Designing a nanobody against an aspartate aminotransferase family protein

The target is an aspartate aminotransferase family protein from Pseudomonadota: MEVYQEEGLFQRASELAPILESELQTIKGSQYVIDIRNFGMLGAIELEPIEGKPTARALSVFRECYSRGVLVRTTGDTVALCPPLIASEEQVKTAVQTLKESIAAID

The starting nanobody, numbered sequentially rather than by an antibody scheme: QVQLVESGGGLVQAGGSLRLSCAVSGRTSGIISIGWFRQAPGKEREFVAGIDLLFGKTYVADSAKGRFTISRDNAKNSVYLQMDSLKPEDTALYYCAAKSLYGNFDIYDANGYAYWGQGTQVTVSS

Computed backbone of the complex, before any changes:
């Protein structure tokens, strides 16, 4: 049973990961964004740090996403988004669009 | 479950160097950063250096800037802390720790690290 479910989740990840990657690339060119990567269903955005205040910008993006109903994670100046494998394509797109809008909204 | 094993500690004279290693094993897929922390007797555990595993960016505490360097070797699943120009004030138990996707503490905050090694002692004599 676990093997059967694991195979379905692998197929789901292979279907969603290209969508996540494509949506993340729409963030390219946004303010403060240095680099964008994804590792399967884990998307990551590197942000230009605020001089003298490392981590503060990533935390600001986290707070903005949270106020808009999207939970991202941070480490240093990096924001990470990992949609659940049961998410719909529309939910993945909405989460990434919310992240993009959040980055645009911070100071 | 993630396991972290530190090595490379020891006794060294002031001005000397040591390289600490942190071997990382287990289910590492959700680990986004590795950090080094230290604790001297009677003091609180403090951040020393950290590395973001997503982009490779490094972070070093002010007290260690210019003297300590954190790096990683993906082939060996290891993170290193090169410690140069050691001072007696660097004497402490050094811990390697792993920060997962879950939690919203910054890279400097020990509370954001879910997995910890046993520690390796560094003693710097004058």
């Amino acid at each position: 049973m676990e093997v059967y479910q694991e195979e379905g989740l692998f197929q789901r990840a292979s279907e969603l990961a290209p969508i996540l990657e494509s949506e993340l690339q729409t963030i390219k060119g946004s303010q403060y964004v240095i680099d964008i990567r994804n590792f399967g269903m884990l998307g990551a955005i590197e942000l230009e740090p605020i001089e003298g205040k490392p981590t503060a910008r990533a935390l600001s993006v986290f707070r903005e996403c949270y106020s808009r109903g999207v939970l991202v994670r941070t480490t240093g100046d990096t924001v990470a988004l990992c949609p659940p494998l049961i998410a719909s394509e529309e939910q993945v797109k909405t989460a990434v669009q919310t992240l993009k809008e959040s980055i645009a909204a911070i100071d | 479950q993630v396991q972290l094993v530190e090595s490379g500690g020891g006794l060294v004279q002031a001005g000397g160097s040591l390289r600490l290693s942190c071997a990382v094993s287990g289910r590492t897929s959700g680990i986004i950063s590795i950090g080094w922390f230290r604790q001297a007797p009677g003091k609180e555990r403090e951040f020393v250096a950290g590395i973001d595993l997503l982009f490779g960016k490094t972070y070093v505490a002010d007290s260690a800037k210019g003297r300590f360097t954190i790096s990683r070797d993906n082939a060996k699943n290891s993170v290193y802390l090169q410690m140069d120009s050691l001072k007696p004030e660097d004497t402490a138990l050094y811990y390697c720790a792993a920060k997962s996707l879950y939690g919203n503490f910054d890279i400097y905050d020990a509370n954001g690290y879910a997995y910890w090694g046993q520690g390796t002692q560094v003693t710097v004599s004058s």

All structures and outcomes here are computed predictions about the interface, not measurements.

Problem. The binder's F55, in CDR2, lies against target strand residues D35, I36, R37, A44, I45, E46 and T78. Would F55->D likely compromise the binder's hold?

Solution. Yes, severely, by prediction, and the starting design remains the current lead. The mutant has no reliable bound pose, probably because a small, charged side chain cannot replace a closely packed ring.

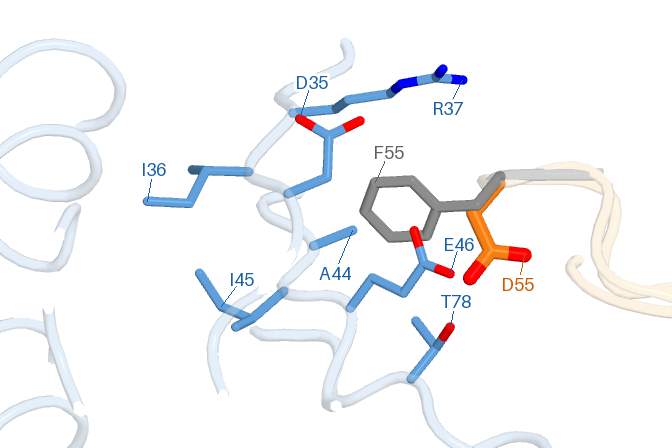
F55->D overlaid on the earlier pose near target D35, R37 and E46, with the old side chain gray, the new one orange and target residues blue. Dashes in these pictures mark polar contacts in a single prediction; the text follows the consensus of the predictions, so the two can differ.

Problem. In CDR2, Y59 rests on target G76 and hydrogen-bonds to D77, while F105 in CDR3 grazes target T74. Suppose Y59->F/F105->Y were present. Would this be a poorer binder?

Solution. Yes, a far poorer one is predicted, with no dependable placement. Losing the hydroxyl that bonds to D77 is a plausible cause, but the two mutations cannot be separated.

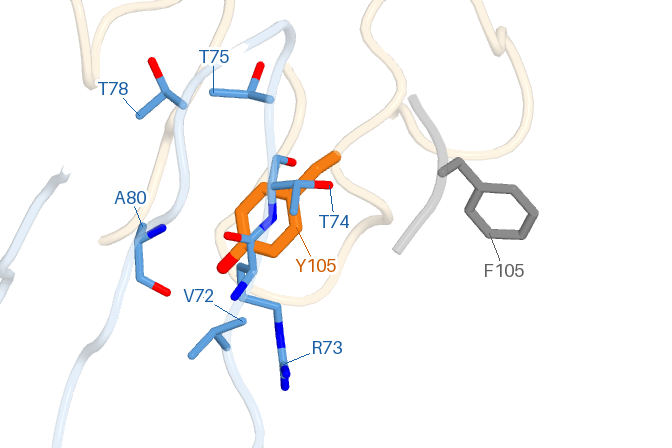
F105->Y overlaid on the earlier pose near target R73, T74 and T75.

Problem. K57 in CDR2 forms a salt bridge with target loop residue D77. Can the K57->R mutant out-bind the current lead?

Solution. It is predicted to, and it becomes the current lead. Arginine pairs with target E46 instead and leans on P49, while binder Y59 gains contact with target P54. Leaving the lysine's arrangement may matter as much as making the new salt bridge.

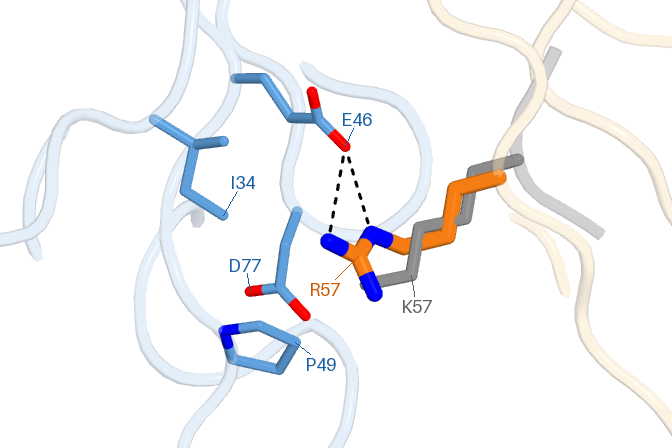
K57->R with target E46, P49 and D77.

Problem. L101 in CDR3 sits against target R73 and C82. How is binding affected by L101->A?

Solution. Very negatively, in the prediction, so leucine stays. Alanine only brushes R73 and no longer reaches C82, suggesting that this patch needs a longer nonpolar side chain to cover it.

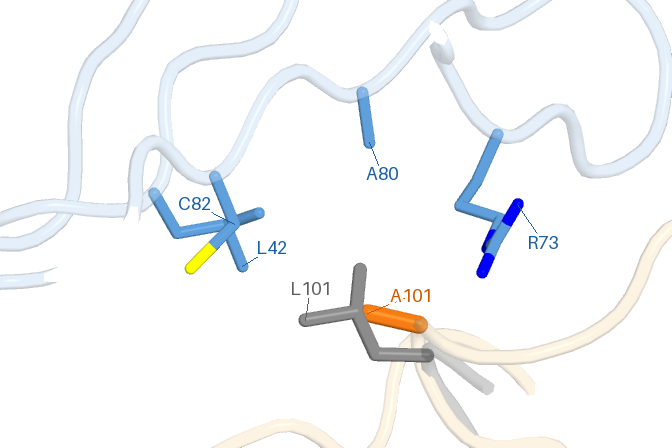
L101->A with target L42, R73 and C82.

Problem. S29 in CDR1 has no lasting contact with the target. Should S29->F be avoided?

Solution. No, it boosts predicted binding and joins the current lead. The ring reaches target strand residue L42, probably burying hydrophobic surface that serine leaves uncovered.

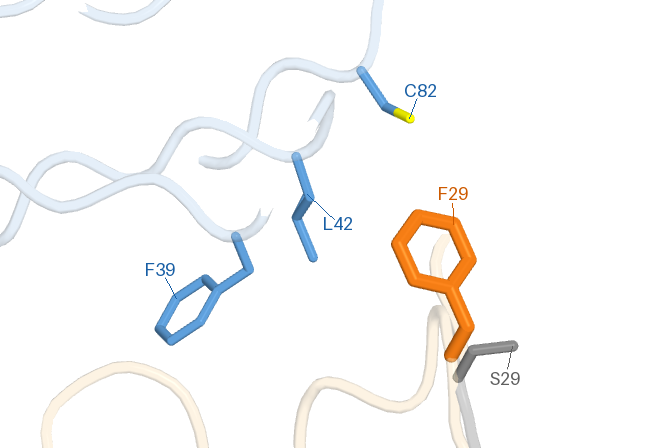
S29->F with target F39, L42 and C82.

Problem. In CDR2, L54 touches target F39, A44 and T78, and its backbone hydrogen-bonds to R37. Binder R57 meets target E46 and P49. Which direction does binding move with L54->F/R57->K?

Solution. Downward, as computed, and the pair is dropped. F54 keeps leucine's contacts and adds target L42 and A80, lysine returns to target D77, and binder Y59 loses target P54. Undoing the earlier gain at 57 could explain the decline, so the effect of F54 alone is unknown.

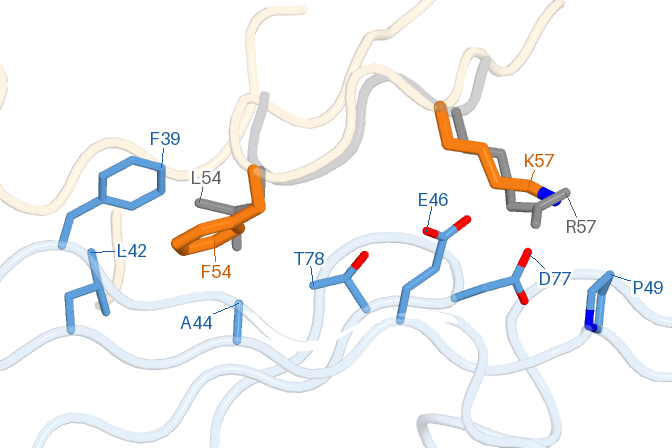
L54->F/R57->K with target F39, L42, E46 and D77.

Problem. In CDR3, F105 only skims target T74, and G112 makes no steady contact. Would F105->N/G112->S likely loosen the binder's hold?

Solution. Unlikely; the modelled hold tightens, and both mutations enter the current lead. N105 fits against target L59 and T74 and hydrogen-bonds to both the backbone and side chain of T74, although binder N104 and D106 lose their contacts with target R73 and T55, respectively. S112 still has no steady partner. The amide's bonds are the likelier source of the gain, but this pair alone cannot establish that.

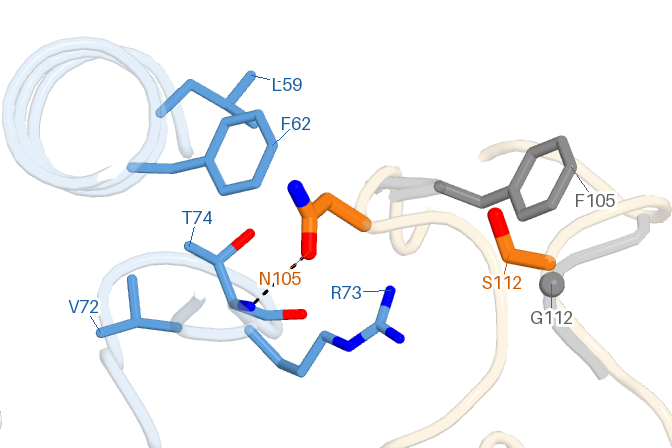
F105->N/G112->S with target L59, F62 and T74.

Problem. Return to binder F55, lodged against target D35 to R37, A44 to E46 and T78. Suppose F55->I were present. Would binding suffer?

Solution. Yes, a large loss is predicted, and no convincing complex forms. Being hydrophobic is apparently not enough here: branched isoleucine lacks the reach and flat face of the ring.

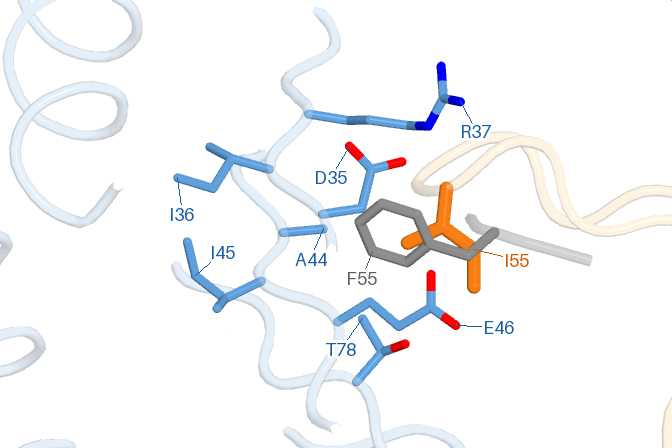
F55->I with target I36, A44, I45 and T78.

Problem. S33 in CDR1 hydrogen-bonds to target T75, and D52 in CDR2 to target T78. Can the S33->A/D52->T mutant out-bind the current lead?

Solution. No, it falls far short in the prediction. Both bonds give way to glancing contacts. Binder L54 shifts from target A44 and T78 toward L42, which binder F29 loses, though binder Y59 gains a bond to target D77. The original polar pair probably helps position the loops, but neither mutation can be blamed alone.

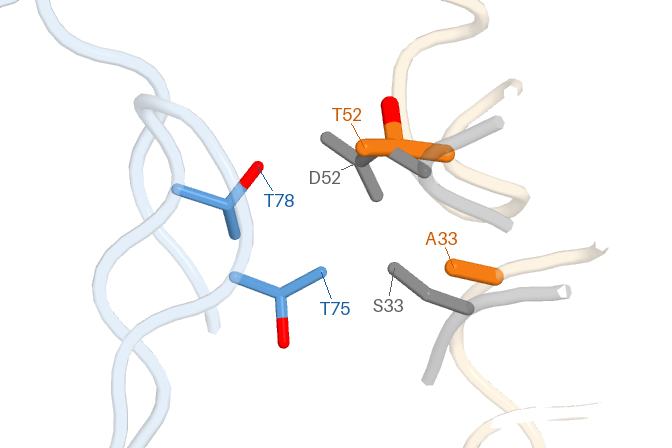
S33->A/D52->T with target T75 and T78.

Problem. Binder R57 pairs with target E46 and lies along P49. How is binding affected by R57->S?

Solution. It isn't, really, as far as the prediction goes, and the current lead keeps arginine. Serine hardly reaches E46, so the salt bridge looks dispensable. The earlier gain may owe more to removing lysine than to adding arginine.

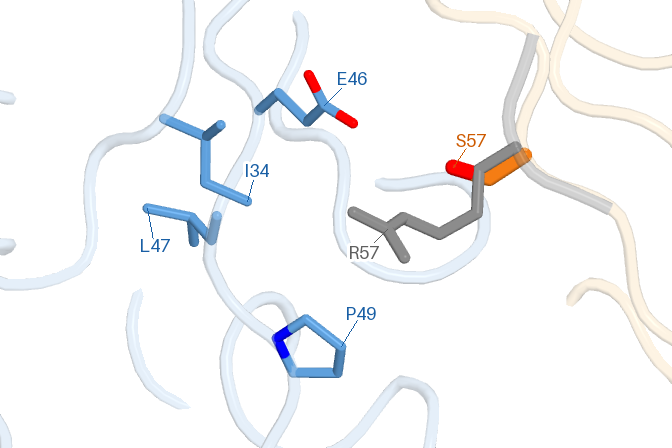
R57->S with target I34, E46 and P49.

Problem. K99 in CDR3 hydrogen-bonds to the backbone of target T74 and touches T75. Should K99->Y be avoided?

Solution. Not necessarily; it is predicted to be neutral, though it is not carried forward. Tyrosine preserves those contacts and adds target R73. The backbones of binder S100, Y102 and N104 now bond to R73, while binder L101 lets go of it and N105 leaves target L59. Gains and losses seem to cancel.

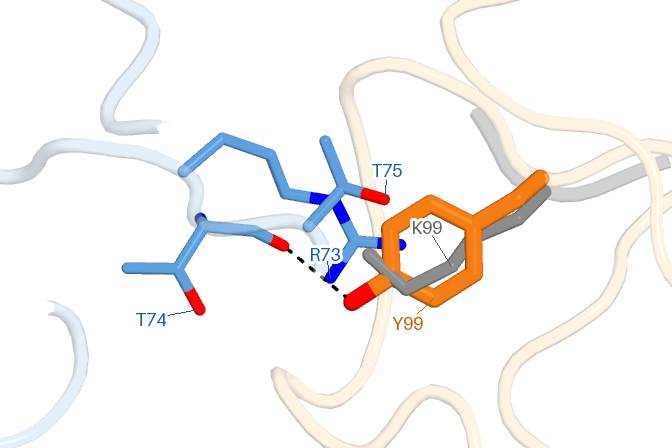
K99->Y with target R73, T74 and T75.

Problem. I32 in CDR1 rests on target T75, and Y102 in CDR3 brushes target R73. Which direction does binding move with I32->Y/Y102->W?

Solution. Steeply downward, as modelled. Y32 meets target L42 instead of T75, and W102 still only brushes R73. Binder F29 and L101 both lose L42, and L101 also loses target C82. The bulky tyrosine may be displacing its neighbours, although tryptophan could share the blame.

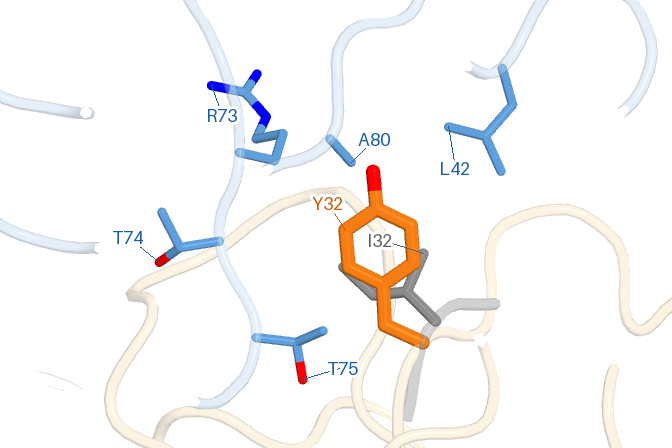
I32->Y with target L42, R73 and T75.

Problem. Binder I32 contacts target T75, and binder R57 contacts target E46 and P49. Would I32->L/R57->F likely compromise the hold?

Solution. Yes, the predicted hold is much weaker, and there is no trustworthy pose whose contacts could explain why. Position 32 may need isoleucine's shape, or position 57 may not accommodate a ring.

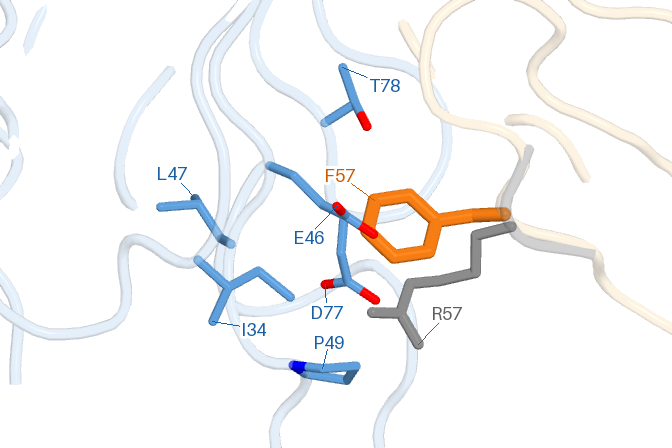
R57->F overlaid on the earlier pose near target E46, P49 and D77.

Problem. Consider again binder F55, set against the target strands around I36, I45 and T78. Suppose F55->W were present. Would the nanobody become a poorer binder?

Solution. Yes, a much poorer one is expected, and its placement is uncertain. With aspartate, isoleucine and now a larger aromatic all disfavored, the site appears closely matched to phenylalanine's size and shape.

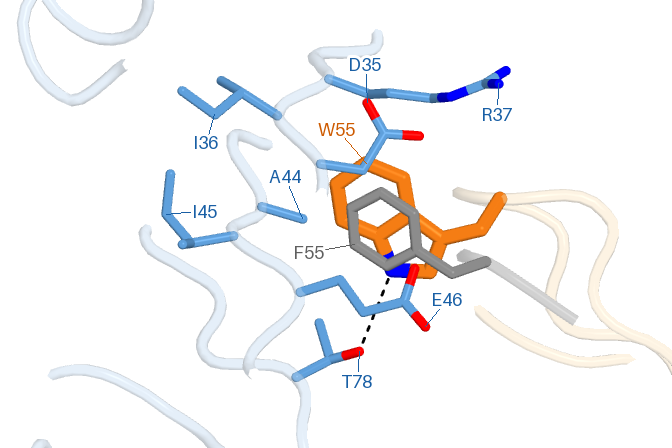
F55->W with target D35, R37, E46 and T78.

Problem. S33 in CDR1 makes its hydrogen bond to target T75. Can the S33->P mutant out-bind the current lead?

Solution. No, its computed binding falls far short, with no well-defined complex. Proline has neither a hydroxyl nor a backbone NH and restricts the chain, so it may both remove the bond and distort the loop.

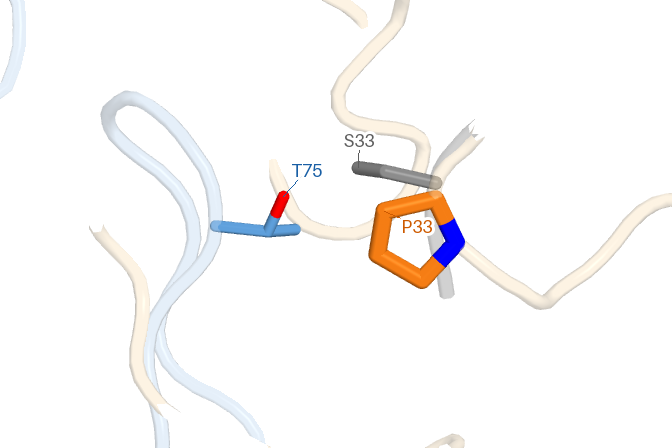
S33->P overlaid on the earlier pose near target T75.

Problem. I107 in CDR3 lies over target loop residue G76. How is binding affected by I107->R?

Solution. Negatively, by a wide predicted margin, and the mutant finds no settled pose. Glycine lets a nonpolar side chain approach the backbone closely, and a long, charged arginine probably fits that space badly.

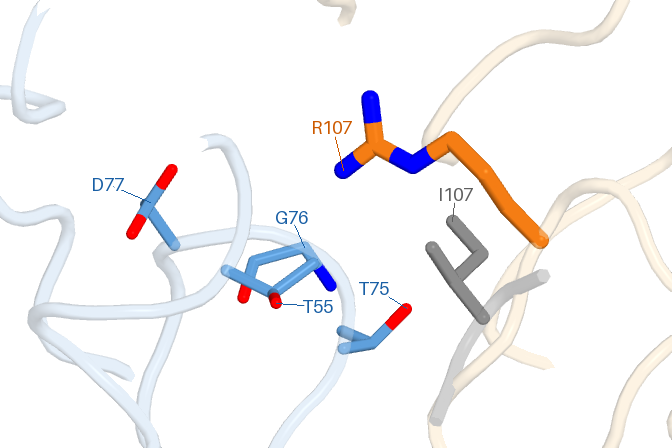
I107->R with target T55, G76 and D77.

Problem. N105 in CDR3 touches target helix residue L59 and both touches and hydrogen-bonds to T74. Should N105->V be avoided?

Solution. Yes, predicted binding drops, so asparagine stays. Valine contacts target L59 and F62 and bonds to T74 through its own backbone, but its side chain cannot hydrogen-bond. Since S112 is unchanged, this isolates a contribution from N105, most likely through its amide.

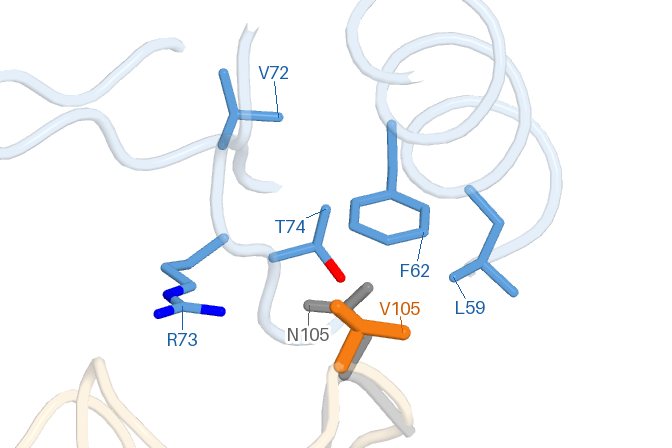
N105->V with target L59, F62 and T74.

The best design carries S29->F/K57->R/F105->N/G112->S. It is predicted to bind far better than the start, and its modelled interface is confident.

Its sequence is: QVQLVESGGGLVQAGGSLRLSCAVSGRTFGIISIGWFRQAPGKEREFVAGIDLLFGRTYVADSAKGRFTISRDNAKNSVYLQMDSLKPEDTALYYCAAKSLYGNNDIYDANSYAYWGQGTQVTVSS

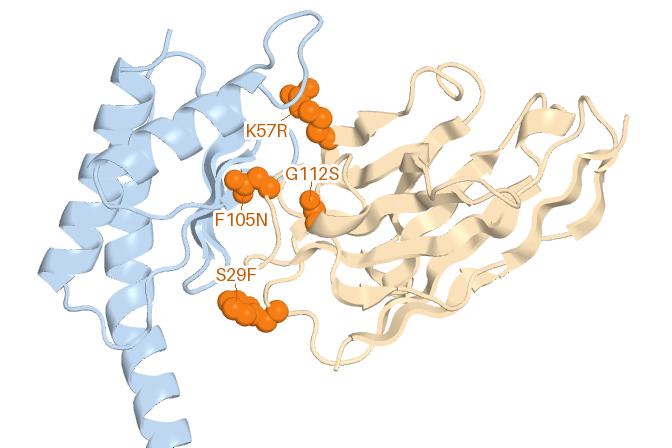
The whole final complex, with the target pale blue, the binder pale orange and the side chains that differ from the start as orange spheres.

What, then, does this target want from a binder? The predictions favor phenylalanine at binder position 55, against the target strands bearing D35 to R37 and A44 to E46, with L54 beside it. They also favor hydrophobic cover for target L42 and C82, supplied by binder F29 and L101.

Along target R73 to T78, they favor well-placed hydrogen-bonding side chains. The clearest case is binder N105 at target T74, followed by S33 at T75, while D52 at T78 and Y59 at D77 are supported only by double mutants. Among these polar contacts, binder I107 lies on target G76, and binder I32, also changed only in pairs, lies on T75. There is more freedom at binder position 57, where serine does about as well as arginine although lysine does worse, and at 99, which accepts lysine or tyrosine.

The predictions argue against resizing or charging binder F55, shrinking L101, putting proline at 33 or arginine at 107, and trading the amide at 105 for a nonpolar group.